Q: The target is a DUF2188 domain-containing protein from Erythrobacteraceae, possibly one domain of it: MIEYRFLTPRRRGKWYSTLGQAQAAANRIGAGFLDPGGTFVPYRGTVLEMREKTRPGIETEAPASGASA

The starting binder is a nanobody: QLQLVESGGGLVQPGGSLRLSCEASGFISRYDLMGWYRQAPGKQRELVAFIYNPESINYADSVKGRFTISRDNAKNTVYLQMNSLRPEDTAIYYCAKIGPAPGSGPNSDYYYWGKGTPVTVSS

Structure prediction before any mutation:
Amino acid sequence: MIEYRFLTPRRRGKWYSTLGQAQAAANRIGAGFLDPGGTFVPYRGTVLEMREKTRPGIETEAPASGASA
Amino acid sequence: QLQLVESGGGLVQPGGSLRLSCEASGFISRYDLMGWYRQAPGKQRELVAFIYNPESINYADSVKGRFTISRDNAKNTVYLQMNSLRPEDTAIYYCAKIGPAPGSGPNSDYYYWGKGTPVTVSS
Repeated sequence: MIEYRFLTPRRRGKWYSTLGQAQAAANRIGAGFLDPGGTFVPYRGTVLEMREKTRPGIETEAPASGASA
Repeated sequence: QLQLVESGGGLVQPGGSLRLSCEASGFISRYDLMGWYRQAPGKQRELVAFIYNPESINYADSVKGRFTISRDNAKNTVYLQMNSLRPEDTAIYYCAKIGPAPGSGPNSDYYYWGKGTPVTVSS
């Protein structure tokens, strides 16, 4: 399973199990908008991070980038 | 309706290279998440690579350093450059678009699949 989060210059999103949930969270904080067709359009500086759900250890922290939630 | 058409597959010797292309038709935003999956005979379909933009790329561990995903948004095309091919890379390679189905809430992603392009790595 792939997990998704959006990062902006000002905020670090939570990890979500679906792209749609990550996009909805990003939209709610103003990191982008939904166009008339329902496609999420990120503003400049908004970046999608992805990770595999594989759990080789216990992940208890949510660092700014490149880490598990 | 969205159609994804893969091309560039074929027979190649171990150590060789192939470049796969995935052309999208229909309604697709240049902000869509695109990727490649593969399925070998008797195995489940597995992730190869995803791309959202040049900085939002993910590779399966088995292909890191050998495969490169890229996209040309002006051409609605996603590429997979495959180098240093091995027999275990033999599979049908599928292009995918990932995102919410039209009219669905955020709790469900939908995969839009191409028909696949076969790649065989054998001497």

How does it sit on the target?

A: Binder Y31, L33, L47, F50, Y52 and N58 cover a largely hydrophobic patch that includes target I2, Y4, F6, P42, L48 and M50. Binder S56 hydrogen-bonds to the backbone of target L48, while CDR3 residues P106, N107 and D109 meet target T18 through Q21, where a helix begins. Numbering is sequential along each chain, not an antibody scheme. All structures and outcomes here are computed predictions, not measurements.

Q: What happens to binding with the replacement F50L?

A: Predicted binding increases greatly. Both side chains at this CDR2 position rest against target I2 and M50, but the pose shifts. The smaller, more flexible leucine may let the hydrophobic surfaces settle together better. F50L joins the parent sequence, the best design so far, on which each step builds.

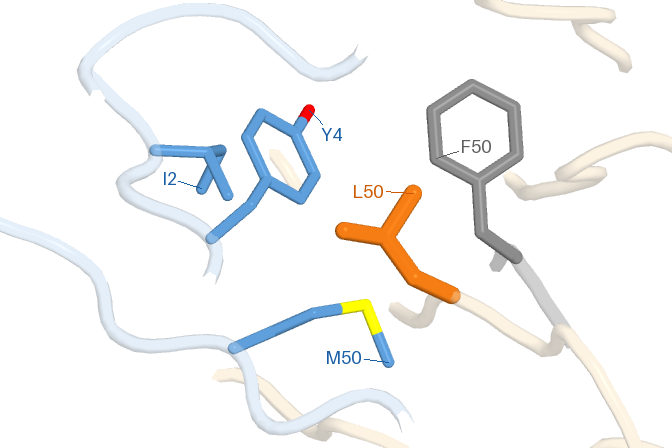
F50L beside target I2, Y4 and M50, with the old side chain gray, the new one orange and target residues blue. Throughout, dashed lines are the polar contacts of just the one model drawn; the discussion ignores those that don't recur across predictions.

Q: Is Y110N a gain, a loss or neutral for binding?

A: Neutral, as modelled. Neither tyrosine nor asparagine at this CDR3 position keeps a consistent contact with the target, and the parent sequence stays as it is.

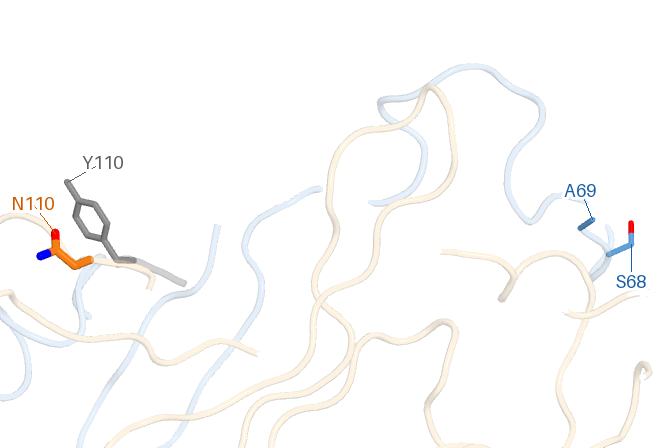
Y110N with target S68 and A69.

Q: Does S29R improve complementarity at the interface?

A: No, predicted binding is about the same. The CDR1 serine grazes target T39 and arginine lies more fully against it, apparently to little benefit, so serine stays.

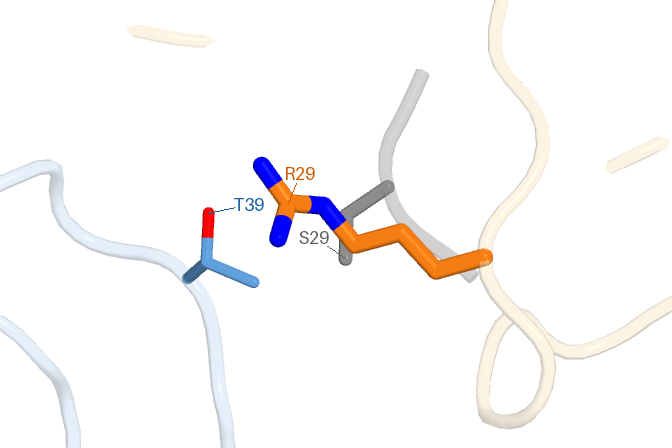
S29R with target T39.

Q: Suppose D109G comes in. What happens to binding?

A: It is predicted to decrease. The CDR3 aspartate sits against target T18 and L19 and hydrogen-bonds to the backbone of L19 and G20. Glycine only brushes T18, and binder P106 also loses its packing against target G20 and Q21. A carboxylate suits the exposed backbone amides at the start of a helix, which probably explains the cost. D109 is retained.

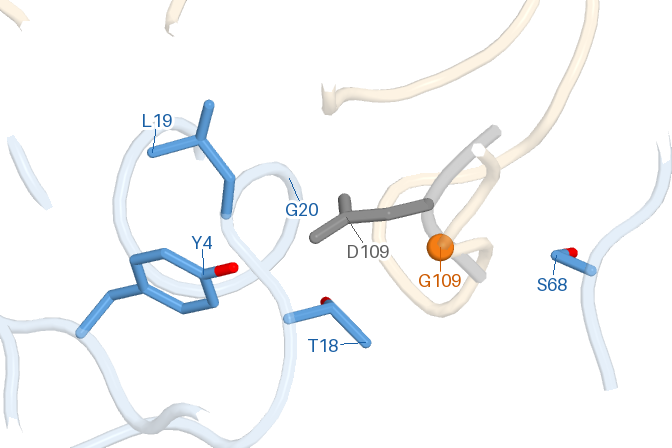
D109G with target T18, L19 and G20.

Q: How would you label Y112V: gain, loss or neutral?

A: Neutral in the prediction, so it is left out. Valine gives up the CDR3 tyrosine's faint contact with target A67, and binder D109 loses its hydrogen bond to target G20, without an evident penalty.

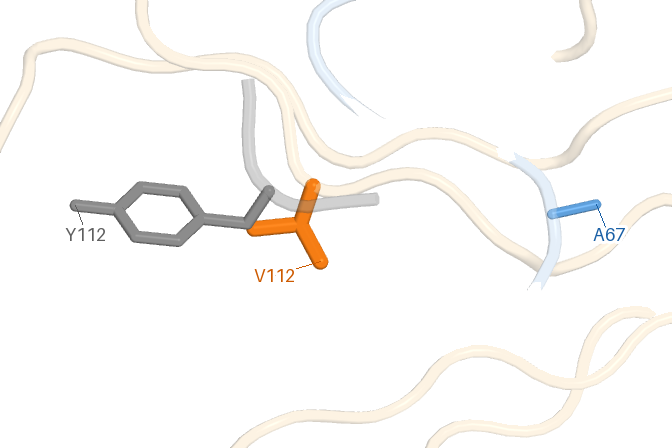
Y112V with target A67.

Q: Does Y52P make the surfaces fit better?

A: No, expected binding worsens sharply. The CDR2 tyrosine lies against target F6, P42 and L48, whereas the proline variant cannot be placed reliably. Losing the ring and constraining the backbone could both contribute. The parent sequence keeps tyrosine.

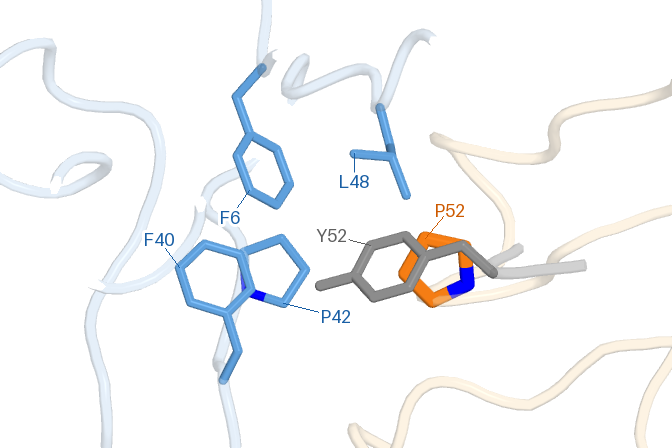
Y52P with target F6, F40, P42 and L48.

Q: What does L33Y do to binding?

A: Predicted binding drops steeply. The CDR1 leucine nestles against target Y4 and L19, and with tyrosine no dependable pose emerges. The larger, hydroxyl-bearing ring may not fit there, and leucine stays.

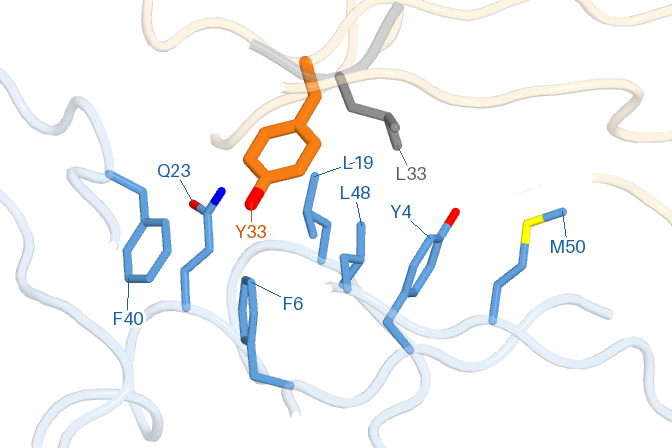
L33Y amid target Y4, F6, L19 and M50.

Q: Gain, loss or neutral for S56L?

A: A large predicted loss, so it is discarded. The CDR2 serine touches target L48 and hydrogen-bonds to its backbone. Leucine's side chain cannot make that bond and needs more room, either of which might explain why the variant's placement is uncertain.

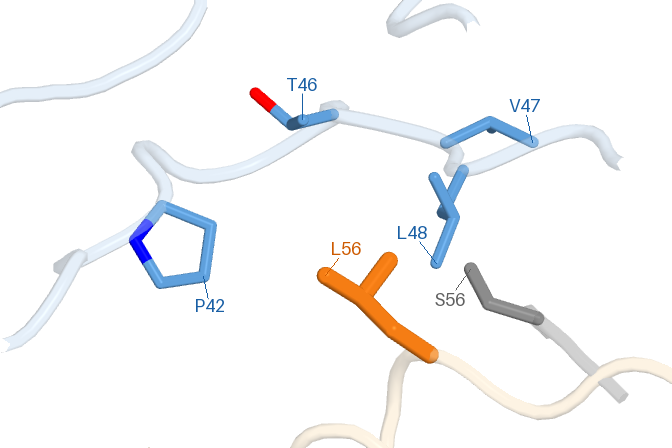
S56L with target P42, T46, V47 and L48.

Q: Does P106S improve the match to the target?

A: No, modelled binding is essentially unchanged. Serine keeps this CDR3 position's backbone hydrogen bond to target T18, but loses the packing against G20 and Q21 and the backbone bond to Q21. The contacts don't explain why that costs so little. Proline remains.

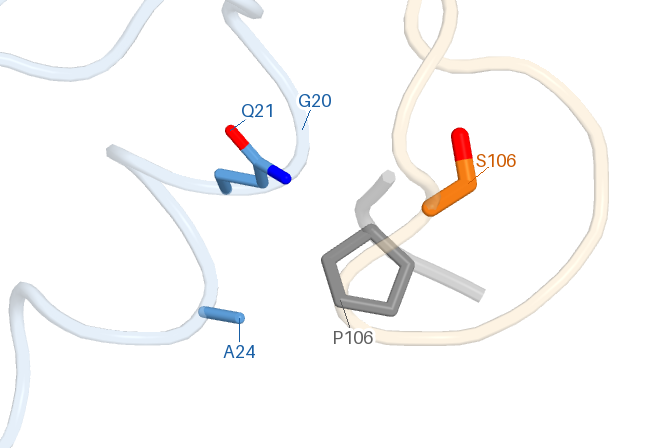
P106S with target G20, Q21 and A24.

Q: If the next step is L33Q, how does binding respond?

A: It is expected to decrease. The binder adopts a different pose: where leucine meets target Y4 and L19, glutamine meets V47 and L48 and hydrogen-bonds to the L48 backbone. Together with L33Y, this suggests that the original site prefers a medium-sized nonpolar side chain. L33 is kept.

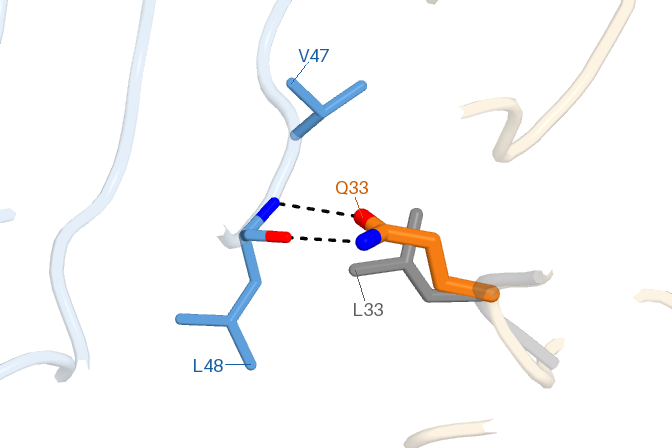
L33Q with target V47 and L48, the old binder laid onto the new pose.

Q: Which label fits Y111D?

A: A predicted loss, so it is not adopted. The CDR3 tyrosine only skims target A67, aspartate makes no lasting contact, and the pose shifts. So slight a contact hardly explains the result; the ring may instead support the loop's shape.

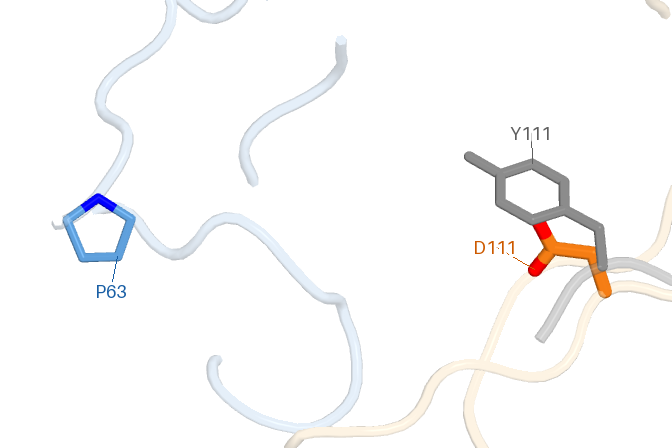
Y111D with target P63.

Q: Is complementarity any better with Y112I?

A: No, computed binding holds about level, and tyrosine stays. Like valine, isoleucine loses the glancing contact with target A67, which seems to matter little.

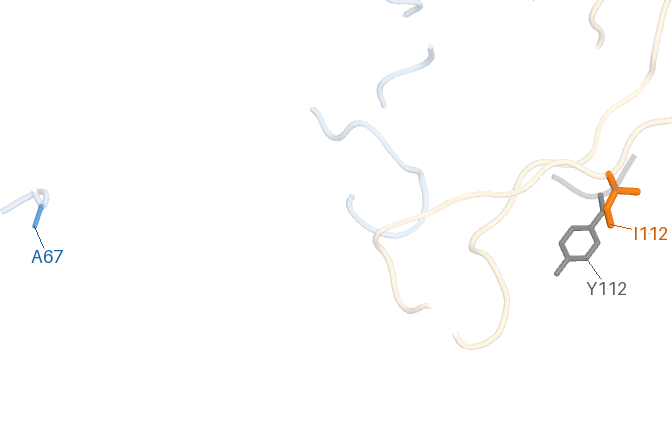
Y112I with target A67.

Q: What happens to binding with Y52D?

A: Predicted binding falls greatly, and the replacement is dropped. Tyrosine's contacts with target F6, P42 and L48 give way to a complex with no trustworthy pose. A short, charged side chain probably suits this nonpolar patch poorly and, like proline, removes the aromatic ring.

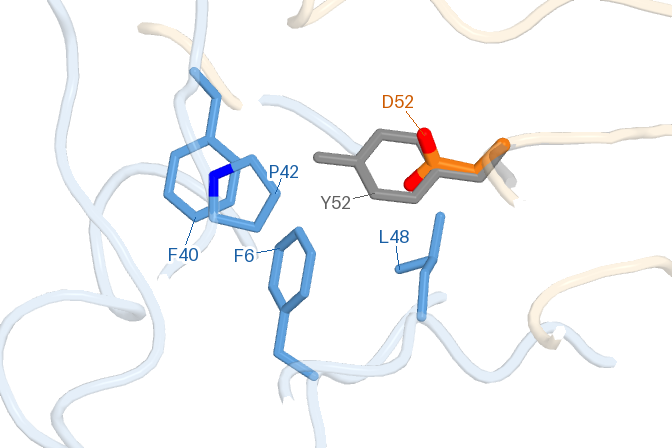
Y52D laid onto the earlier design's pose, with target F6, F40, P42 and L48.

Q: Does N58L count as a gain, a loss or neutral?

A: A predicted gain. The CDR2 asparagine contacts target M50, while leucine reaches both M50 and R51. It plausibly offers a better surface for methionine and the nonpolar part of arginine. N58L joins F50L in the parent sequence.

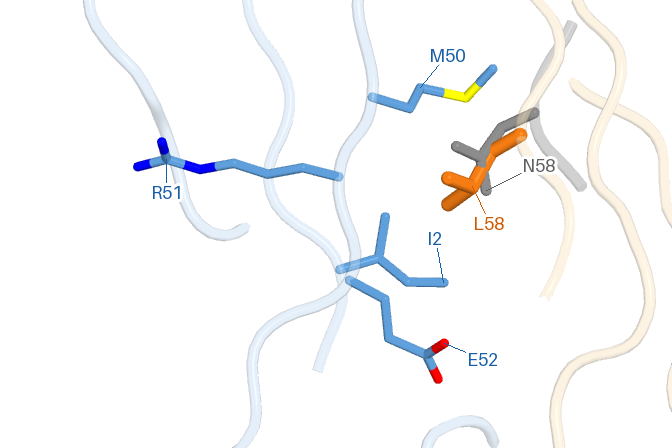
N58L with target I2, M50, R51 and E52.

Q: Does Y31W improve the fit?

A: No, expected binding hardly moves. Either ring at this CDR1 position leans on target V41 and P42, so the larger one finds no new partner. Y31 stays.

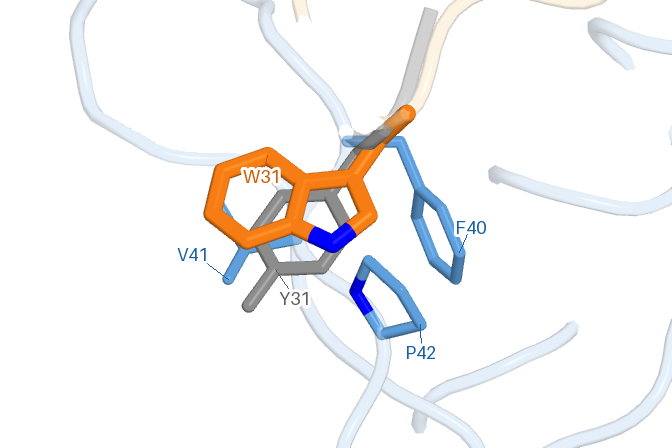
Y31W with target F40, V41 and P42.

Q: And what does introducing Y52F do?

A: Predicted binding increases greatly. In the current parent sequence, tyrosine contacts target F6 and L48; phenylalanine contacts F6, F40, P42 and L48. Binder N53 also gains a hydrogen bond to the backbone of target T46, and binder P106 reaches target A24. Keeping the ring that proline and aspartate lack, while shedding its hydroxyl, probably allows a snugger fit in this hydrophobic patch. Y52F is carried forward.

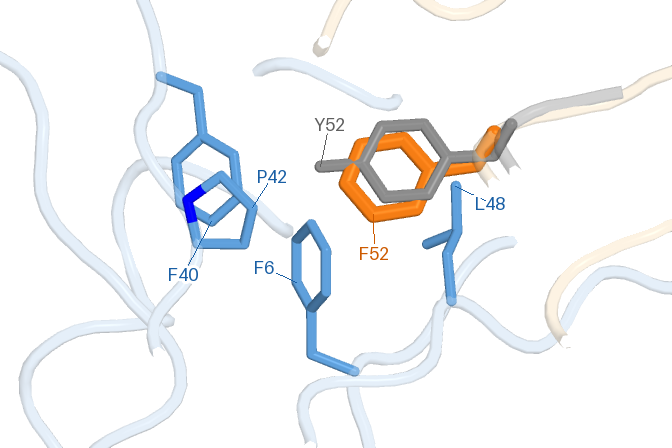
Y52F with target F6, F40, P42 and L48.

Q: Is N107Y a gain, a loss or neutral?

A: Neutral, by the prediction. This CDR3 position trades a hydrogen bond to target Q21 for packing against it, and binder P106 loses contact with target A24. The changes may roughly cancel, and asparagine stays.

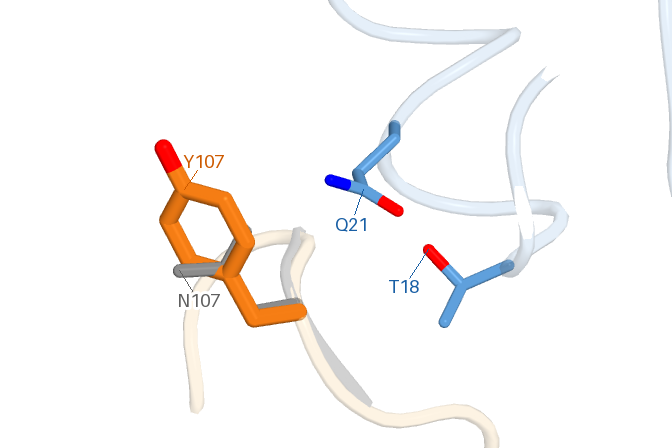
N107Y with target T18 and Q21.

Q: Which design comes out best overall?

A: F50L/Y52F/N58L, which has a confidently modelled interface and is predicted to bind far better than the start: QLQLVESGGGLVQPGGSLRLSCEASGFISRYDLMGWYRQAPGKQRELVALIFNPESILYADSVKGRFTISRDNAKNTVYLQMNSLRPEDTAIYYCAKIGPAPGSGPNSDYYYWGKGTPVTVSS

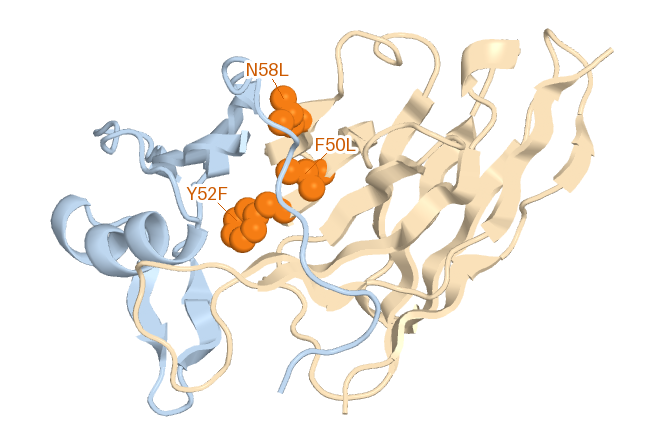
The whole final complex, with the target pale blue, the binder pale orange and the side chains of F50L/Y52F/N58L as orange spheres.

Q: What does this target want from a binder?

A: The predictions favor nonpolar side chains of well-matched size against its strands. That means phenylalanine at binder position 52 for target F6, F40, P42 and L48, leucine at 50 for target I2 and M50, and leucine at 58 for target M50 and R51. Binder position 33, facing target Y4, L19 and M50, also does best with leucine among the residues tried.

Around that core, they favor short polar side chains that bond to the target's backbone: binder S56 at target L48, and binder D109 at the start of the helix.

They disfavor proline or aspartate at binder position 52, tyrosine or glutamine at 33, leucine at 56 and glycine at 109. Aspartate at 111 also scores poorly, even though the tyrosine there has so little contact with the target. The replacements tried at binder positions 29, 31, 106, 107, 110 and 112 make little predicted difference.